Reading a minibinder interface on an HPt domain

The surface that the binder covers belongs to an HPt domain-containing protein from Paenibacillus. It runs across helices and neighbouring loops, including a stretch near the N terminus, and mixes aromatic, aliphatic and charged side chains. The binder is a 91-residue miniprotein with three helices. Every structure and binding effect described here comes from computation, and none from experiment.

Target sequence: MGKARWFAVMSEERYRRILESTKSLFLEELRVKSADIADTIERWRLGSVADDRLVDHLYRQTHTLKGVALTVGFADVHDIADAVSEFKHRHEESPLPKEELDRLAERAMKLEIYR

Starting binder sequence: PEEESEEDRRRRRRVRKILRRLLRRLERRRREFEEEAEEEGADEEERPRFGILLYLYRRLKRLLRLFDNGGPPDDERSFRRFIALIRALLQ

Predicted complex (target, then binder):
């Protein structure tokens, strides 16, 4: 198999073990990042974090989780990361008003259940 | 902060080489998948496996950046488990 079909030849047992190990790694990352996100949102609410920094930080933290979240069975995390990506895109086009930043923070705070 | 010994510097260089080699292998697999998906379209079964590949690739890039900036690995056990998982994916 010199070509790029190595995914297709992987045994189901090997894939299951890789999936289980990846899920374990993902959950460790999720716990750490959910705490970090909550802390960042609290600091933003207190005026210690600028709007641009909030949006960028939430995007970076959730984006690393998004690509694998559905694969390891966390659709809620995927949907939150998707929403944060949408807020980030809109913010790049035009700075988000306070109401929209509050919605972003509320959506991302739902990850705190994984702390 | 303590001074790093010559043995520690040699070990760090060896580990950095290993990480860069694994990163190049993950990058090659990533590009191969993207090329095949462009030519034939990604099928539904392959998409979750690509998600795992992308996830591990991005984590390794972050780890290598921390390593290049003089940061120690978080802990030995977590580091070894992560590397073993990447090797399992690449085999």
């Amino acid at each position: 198999m010199g070509k790029a079909r190595w995914f297709a030849v992987m045994s189901e047992e090997r894939y299951r073990r890789i999936l289980e190990s990846t899920k374990s790694l993902f959950l460790e990352e999720l716990r750490v990042k959910s705490a970090d996100i909550a802390d960042t949102i609290e600091r933003w609410r207190l005026g210690s974090v600028a709007d641009d920094r909030l949006v960028d930080h939430l995007y970076r933290q959730t984006h690393t989780l998004k690509g694998v979240a559905l694969t390891v069975g966390f659709a809620d995390v995927h949907d939150i990361a998707d929403a944060v990506s949408e807020f980030k895109h809109r913010h790049e086009e035009s700075p988000l008003p306070k109401e929209e930043l509050d919605r972003l923070a509320e959506r991302a705070m739902k990850l705190e259940i994984y702390r | 902060p303590e001074e790093e010994s010559e043995e520690d510097r040699r070990r760090r260089r060896r580990v950095r080489k290993i990480l860069r080699r694994l990163l190049r292998r993950l990058e090659r697999r990533r590009r191969e998948f993207e090329e095949e998906a462009e030519e034939e379209g990604a099928d539904e079964e392959e998409r979750p496996r690509f998600g795992i590949l992308l996830y591990l690739y991005r984590r390794l890039k972050r780890l290598l950046r921390l390593f290049d900036n003089g940061g120690p690995p978080d802990d030995e056990r977590s580091f070894r488990r992560f590397i073993a998982l990447i090797r399992a994916l690449l085999q």

Each round makes one or more swaps in the best design so far and compares the result with that design. Swaps always refer to the binder, and target residues are identified as such.

Round 1. What happens when R49D, I52M and R59I are made together in helix 2? Prediction: the variant binds far worse. It has no reliable modelled placement, so only the old contacts can guide us. R49 and R59 form salt bridges with target E12 and E29, while I52 nestles among target Y15, I18, L19, T22 and T71. Charge pairing and nonpolar fit change at once, and no single swap can be blamed.

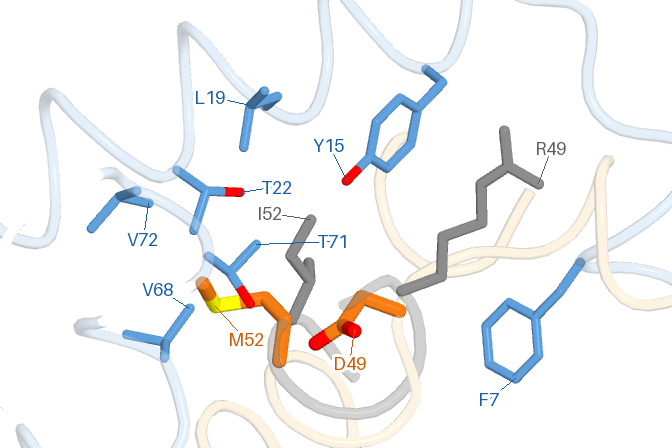
I52M and R49D, laid onto the earlier design's pose near target F7, Y15, L19 and T22, with old side chains gray, new ones orange and target residues blue. Here and below, any dashes link polar atoms that lie close in one sampled model; the text follows the consensus of the predictions, so the two can differ.

Round 2. Does D8E, early in helix 1, make a difference? Prediction: the design scores about the same. Neither acid holds a lasting contact with the target. Elsewhere, binder E36 and E40 lose their salt bridges to target R5, which suggests that these pairings contribute little.

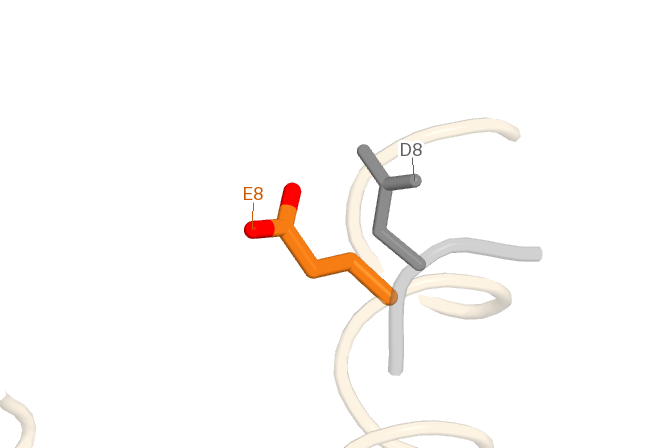
D8E, with no target residue near enough to draw.

Round 3. What does S78L do in helix 3? Prediction: binding is essentially unchanged. The serine has no steady partner, whereas leucine reaches target L25 and E28. Binder Y55 meanwhile loses touch with target L25, so one contact may simply be replacing another.

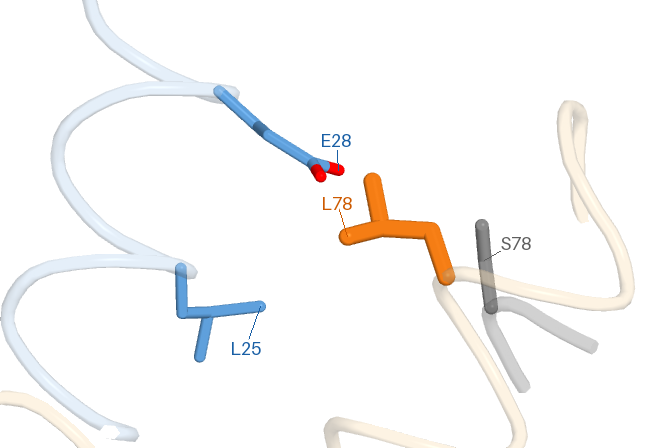
S78L beside target L25 and E28.

Round 4. How does the design respond to L89E, near the end of helix 3? Prediction: the modelled interface deteriorates sharply. Leucine rests against target W6 and I18, and its backbone hydrogen-bonds to target R14. Glutamate only grazes these residues. A nearby arginine might seem to invite an acid, but the position apparently needs a nonpolar side chain more.

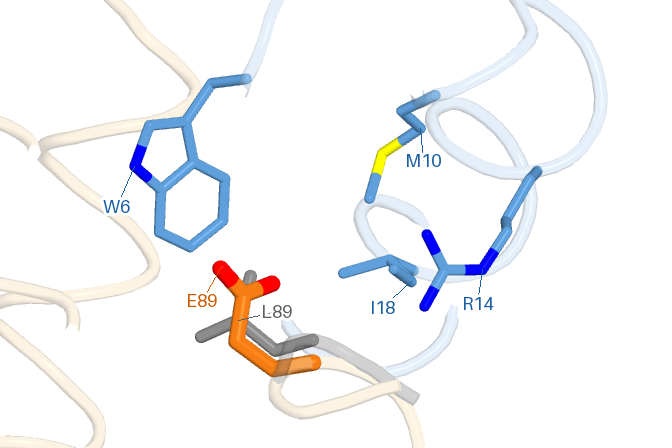
L89E among target W6, M10, R14 and I18.

Round 5. What follows from R49W in helix 2? Prediction: the variant binds about as well as before. Arginine lies against target F7 and Y15, hydrogen-bonds to the F7 backbone and pairs with target E12. Tryptophan gives up the polar links, keeps both aromatic neighbours and adds target M10 and I18. Binder I52 and L89 each lose some nonpolar contact, which may offset that gain.

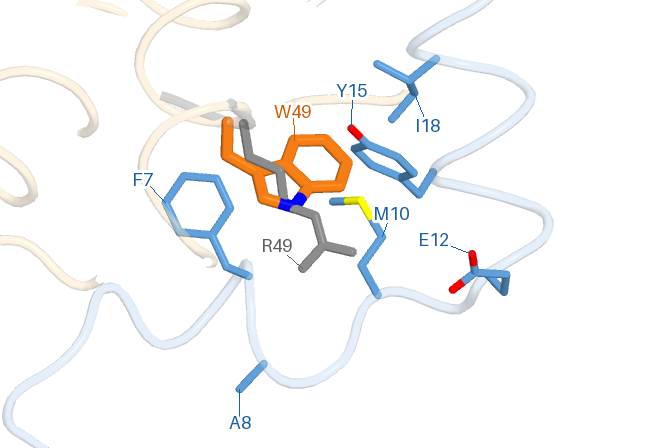
R49W with target F7, M10, E12, Y15 and I18.

Round 6. What about E46D in the loop before helix 2, together with F50M and Y55M in that helix? Prediction: this is expected to be a much weaker binder. Its position on the target becomes uncertain. Beforehand, E46 pairs with target R5 and F50 only brushes target F7, while Y55 spreads over target T22, L25, F26, E29 and V68 and hydrogen-bonds to E29. Losing that ring and hydroxyl is a plausible cause, though the swaps are not separated.

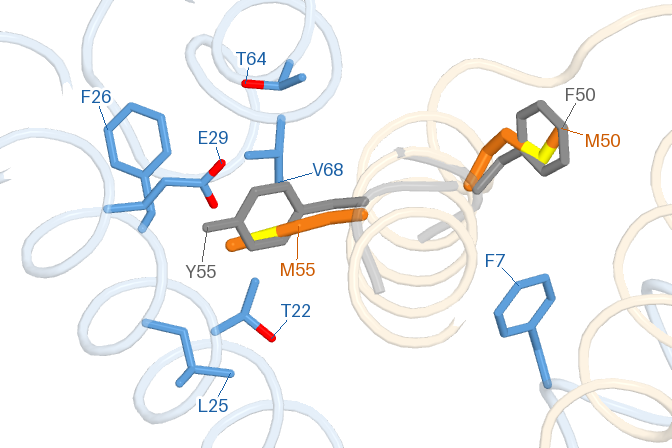
Y55M and F50M, shown with target F7, T22, L25, F26, E29 and V68.

Round 7. How does R49F compare with the arginine? Prediction: the modelled interface neither improves nor deteriorates. Phenylalanine sits against target F7, M10 and Y15, without the old hydrogen bond or salt bridge. As with tryptophan, nonpolar contact seems able to stand in for the charge.

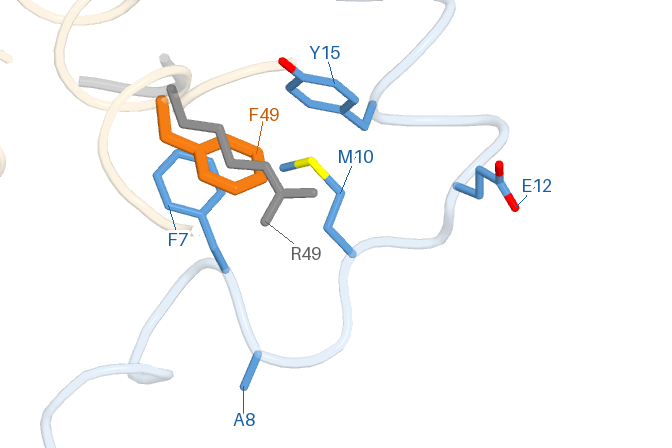
R49F near target F7, M10, E12 and Y15.

Round 8. What is the effect of G51R in helix 2? Prediction: the variant is superior by the score, and it becomes the best design so far. Glycine just skims target G67 and V68. Arginine adds an equally light touch on target T71, and binder F50 settles against target F7. These contacts hardly explain the gain. Replacing a flexible glycine may steady the helix, but that is an inference.

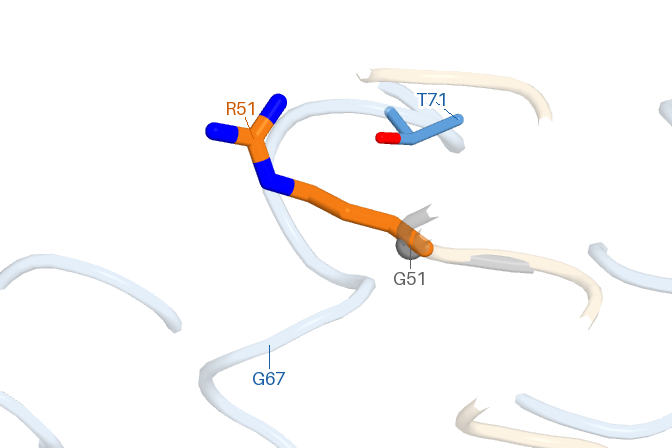
G51R next to target G67 and T71.

Round 9. With R51 carried forward, what does F82V do in helix 3? Prediction: the design binds worse. Both side chains touch target L25, but the smaller valine presumably covers it less well. Binder L89 also loses its backbone hydrogen bond to target R14. New links from binder R81 to target S24 and E28 do not appear to compensate.

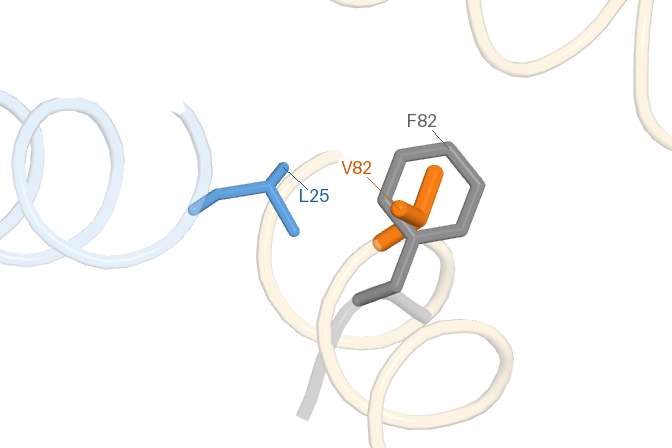
F82V beside target L25.

Round 10. What comes of the conservative swap R49K? Prediction: the result is level with the best design so far. Here the arginine just leans on target F7 and Y15. Lysine does the same and adds a hydrogen bond to the F7 backbone, while binder F50 loses its contact with that residue. The position seems tolerant of quite different side chains.

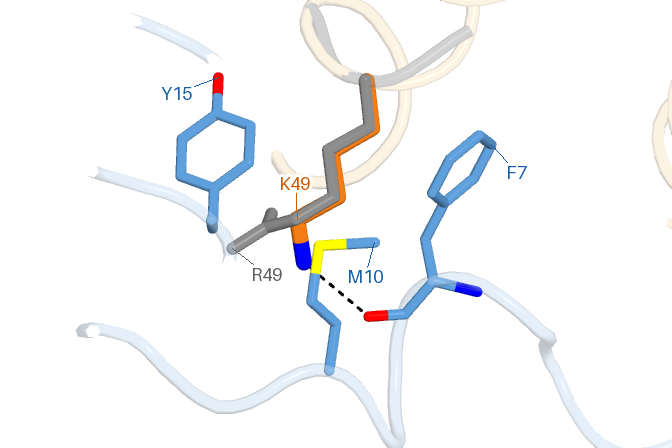
R49K with target F7, M10 and Y15.

Round 11. How does I52Q fare in helix 2? Prediction: it is expected to be a far weaker binder. Isoleucine fills a largely nonpolar site formed by target Y15, L19, T22 and T71, and with glutamine the complex cannot be modelled with confidence. This swap stands alone, so the loss traces to position 52. A flexible polar amide is probably a poor substitute for a compact, branched hydrocarbon here.

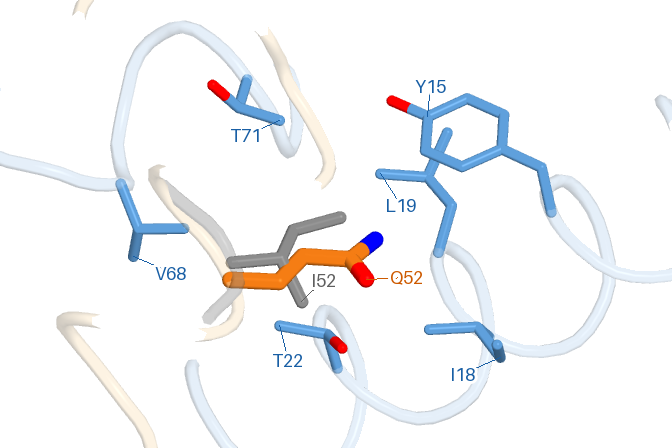
I52Q, laid onto the earlier design's pose among target Y15, I18, L19, T22, V68 and T71.

Round 12. What happens with R29E in helix 1, R49L in helix 2 and Q91A at the C terminus? Prediction: the modelled interface improves, and all three swaps are carried forward. Binder R29 merely rests on target W6, whereas the glutamate also hydrogen-bonds to it and forms a salt bridge with target R5. Binder F33 and E36 engage W6 as well. L49 trades target F7 for M10 while keeping Y15, and A91 preserves the backbone hydrogen bond to target R14. An acid should suit the neighbourhood of target R5, but the credit belongs to the set.

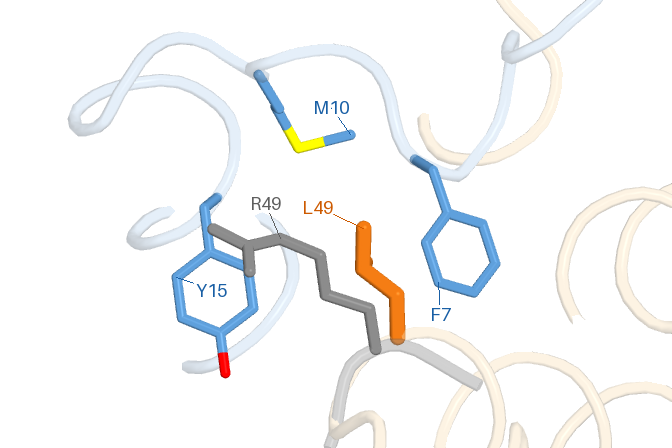
R49L near target F7, M10 and Y15.

Round 13. Does E45M, in the loop before helix 2, shift anything? Prediction: binding stays much the same. Neither glutamate nor methionine keeps a steady hold on the target, so removing the charge seems to matter little.

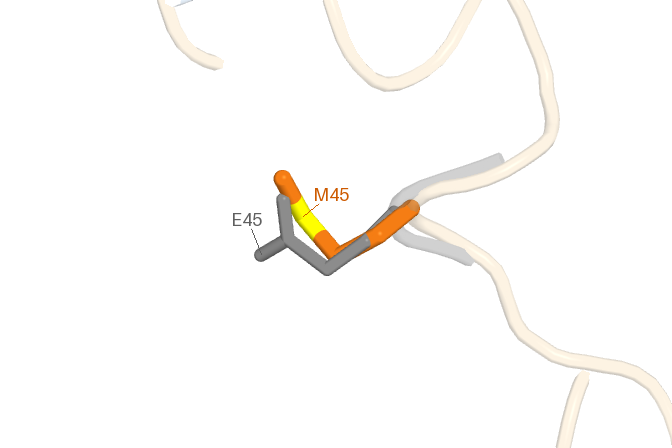
E45M, with no target residue within drawing range.

Round 14. What if E45M is combined with E35R in helix 1 and A88T in helix 3? Prediction: the variant is neither superior nor inferior by the score. Positions 35 and 45 have no lasting target partners before or after. T88 retains the backbone hydrogen bond to target R14 and adds contact with target I18, without a visible benefit to the set.

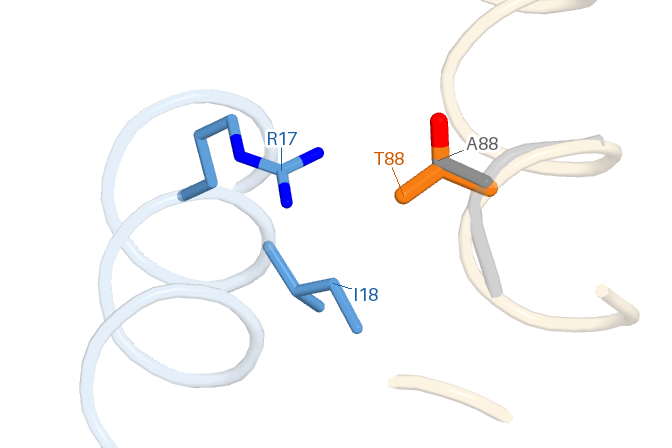
A88T beside target R17 and I18.

Round 15. What does the charge reversal R62E do in helix 2? Prediction: the design is expected to bind about equally well. Arginine pairs with target E29 but sits near the positive target K33. Glutamate escapes that repulsion, only to face the like charge of target E29. With both signs nearby, neither choice seems to have an advantage.

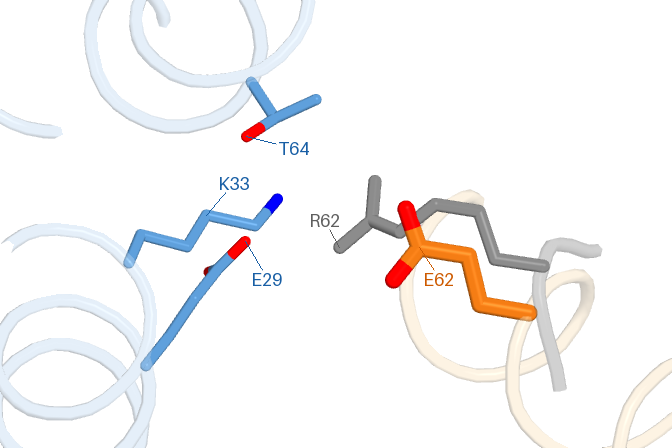
R62E with target E29, K33 and T64.

Round 16. How do E32I and F33L in helix 1 fare alongside I52Y in helix 2? Prediction: the variant is far inferior by the score. No dependable arrangement of the complex emerges. In the parent, E32 grazes target W6, F33 lies against target W6 and F7, and I52 fits among target I18, L19, T22 and T71. Tyrosine may be too bulky for that site, though the helix 1 swaps could also contribute.

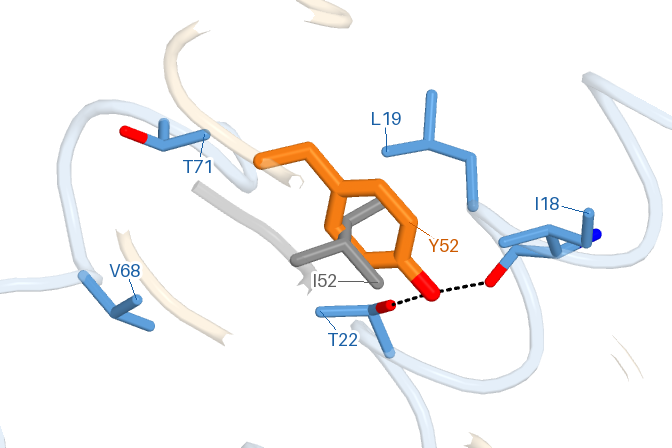
I52Y, shown with target I18, L19, T22, V68 and T71.

Round 17. What is the effect of F33H in helix 1? Prediction: the modelled interface deteriorates. Phenylalanine touches both target W6 and F7, while histidine keeps only F7. Binder E29 and E36 also lose backbone-mediated hydrogen bonds with target W6. The smaller, more polar ring probably supports this aromatic stretch of loop less well.

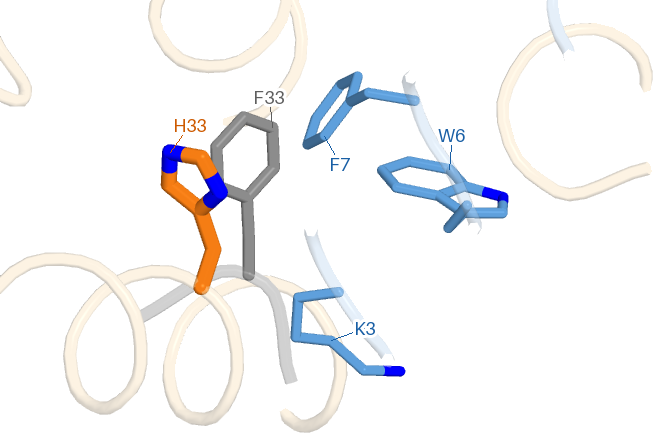
F33H near target K3, W6 and F7.

Round 18. What happens when F33H is joined by E3P in helix 1 and L89F in helix 3? Prediction: this design binds worse than the best design so far. Position 3 has no steady target contact either way, and F89 keeps the leucine's links to target W6, R14 and I18. H33 now retains target W6 but loses F7, and binder E36 lets go of target R5 and W6. Since F33H is unfavorable alone, it could account for the decline.

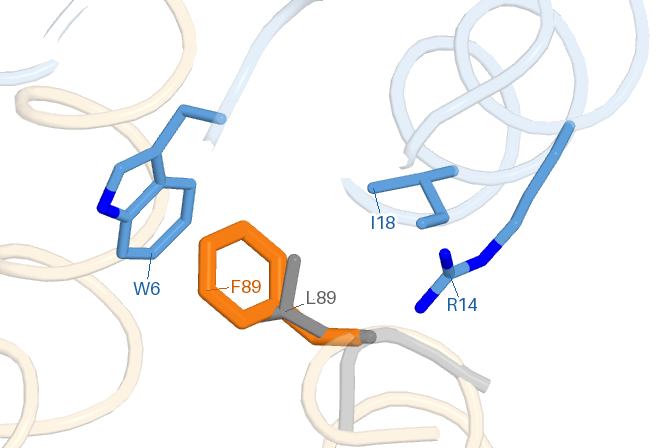
L89F among target W6, R14 and I18.

Round 19. What does D8E do in the present background? Prediction: there is no appreciable change in binding. As before, neither acid has a steady partner on the target, so the extra methylene has little to act on.

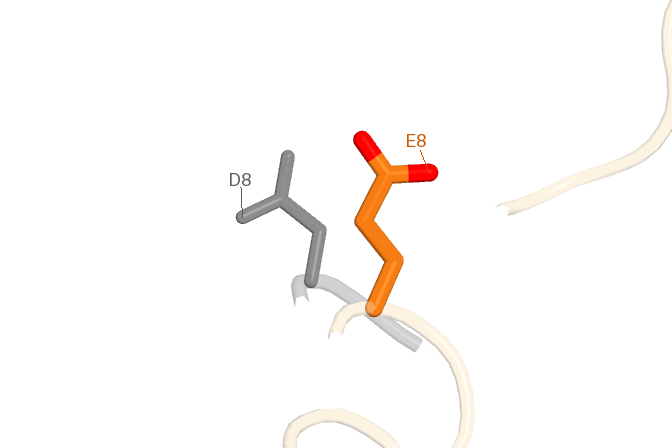
D8E, with no target residue close enough to show.

The best design overall is the one from round 12, carrying R29E, R49L, G51R and Q91A. It is predicted to bind far better than the starting design, and its interface is modelled with confidence.

Final binder sequence: PEEESEEDRRRRRRVRKILRRLLRRLERERREFEEEAEEEGADEEERPLFRILLYLYRRLKRLLRLFDNGGPPDDERSFRRFIALIRALLA

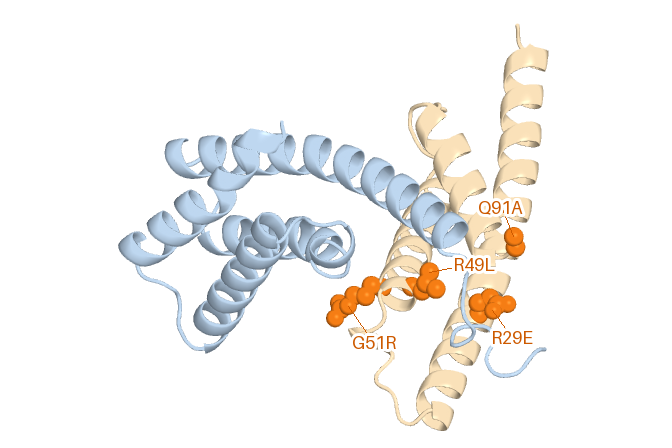
The whole final complex, with the target pale blue, the binder pale orange and side chains that differ from the start as orange spheres.

So what does this target want from a binder? The predictions favor a nonpolar core with polar links around it. Binder position 52 is best served by isoleucine, set among target I18, L19, T22 and T71. Position 89 favors a hydrophobic side chain against target W6 and I18. Phenylalanine is preferred to histidine at 33, beside target W6 and F7, and to valine at 82, over target L25. Y55, with its ring on target T22 and V68 and its hydrogen bond to target E29, looks worth keeping, although it is never changed alone.

Around that core, the predictions favor arginine over glycine at binder position 51, and in the final model it hydrogen-bonds to the backbone of target G67. They also favor binder E29, L49 and A91 as a group, with the acid facing target R5 and W6. Position 49 accepts long basic or sizeable hydrophobic side chains, while the swaps tried at 8, 45, 62 and 78 make little difference. The predictions argue most clearly against putting polar or charged groups into the nonpolar sites, above all glutamine at 52 and glutamate at 89.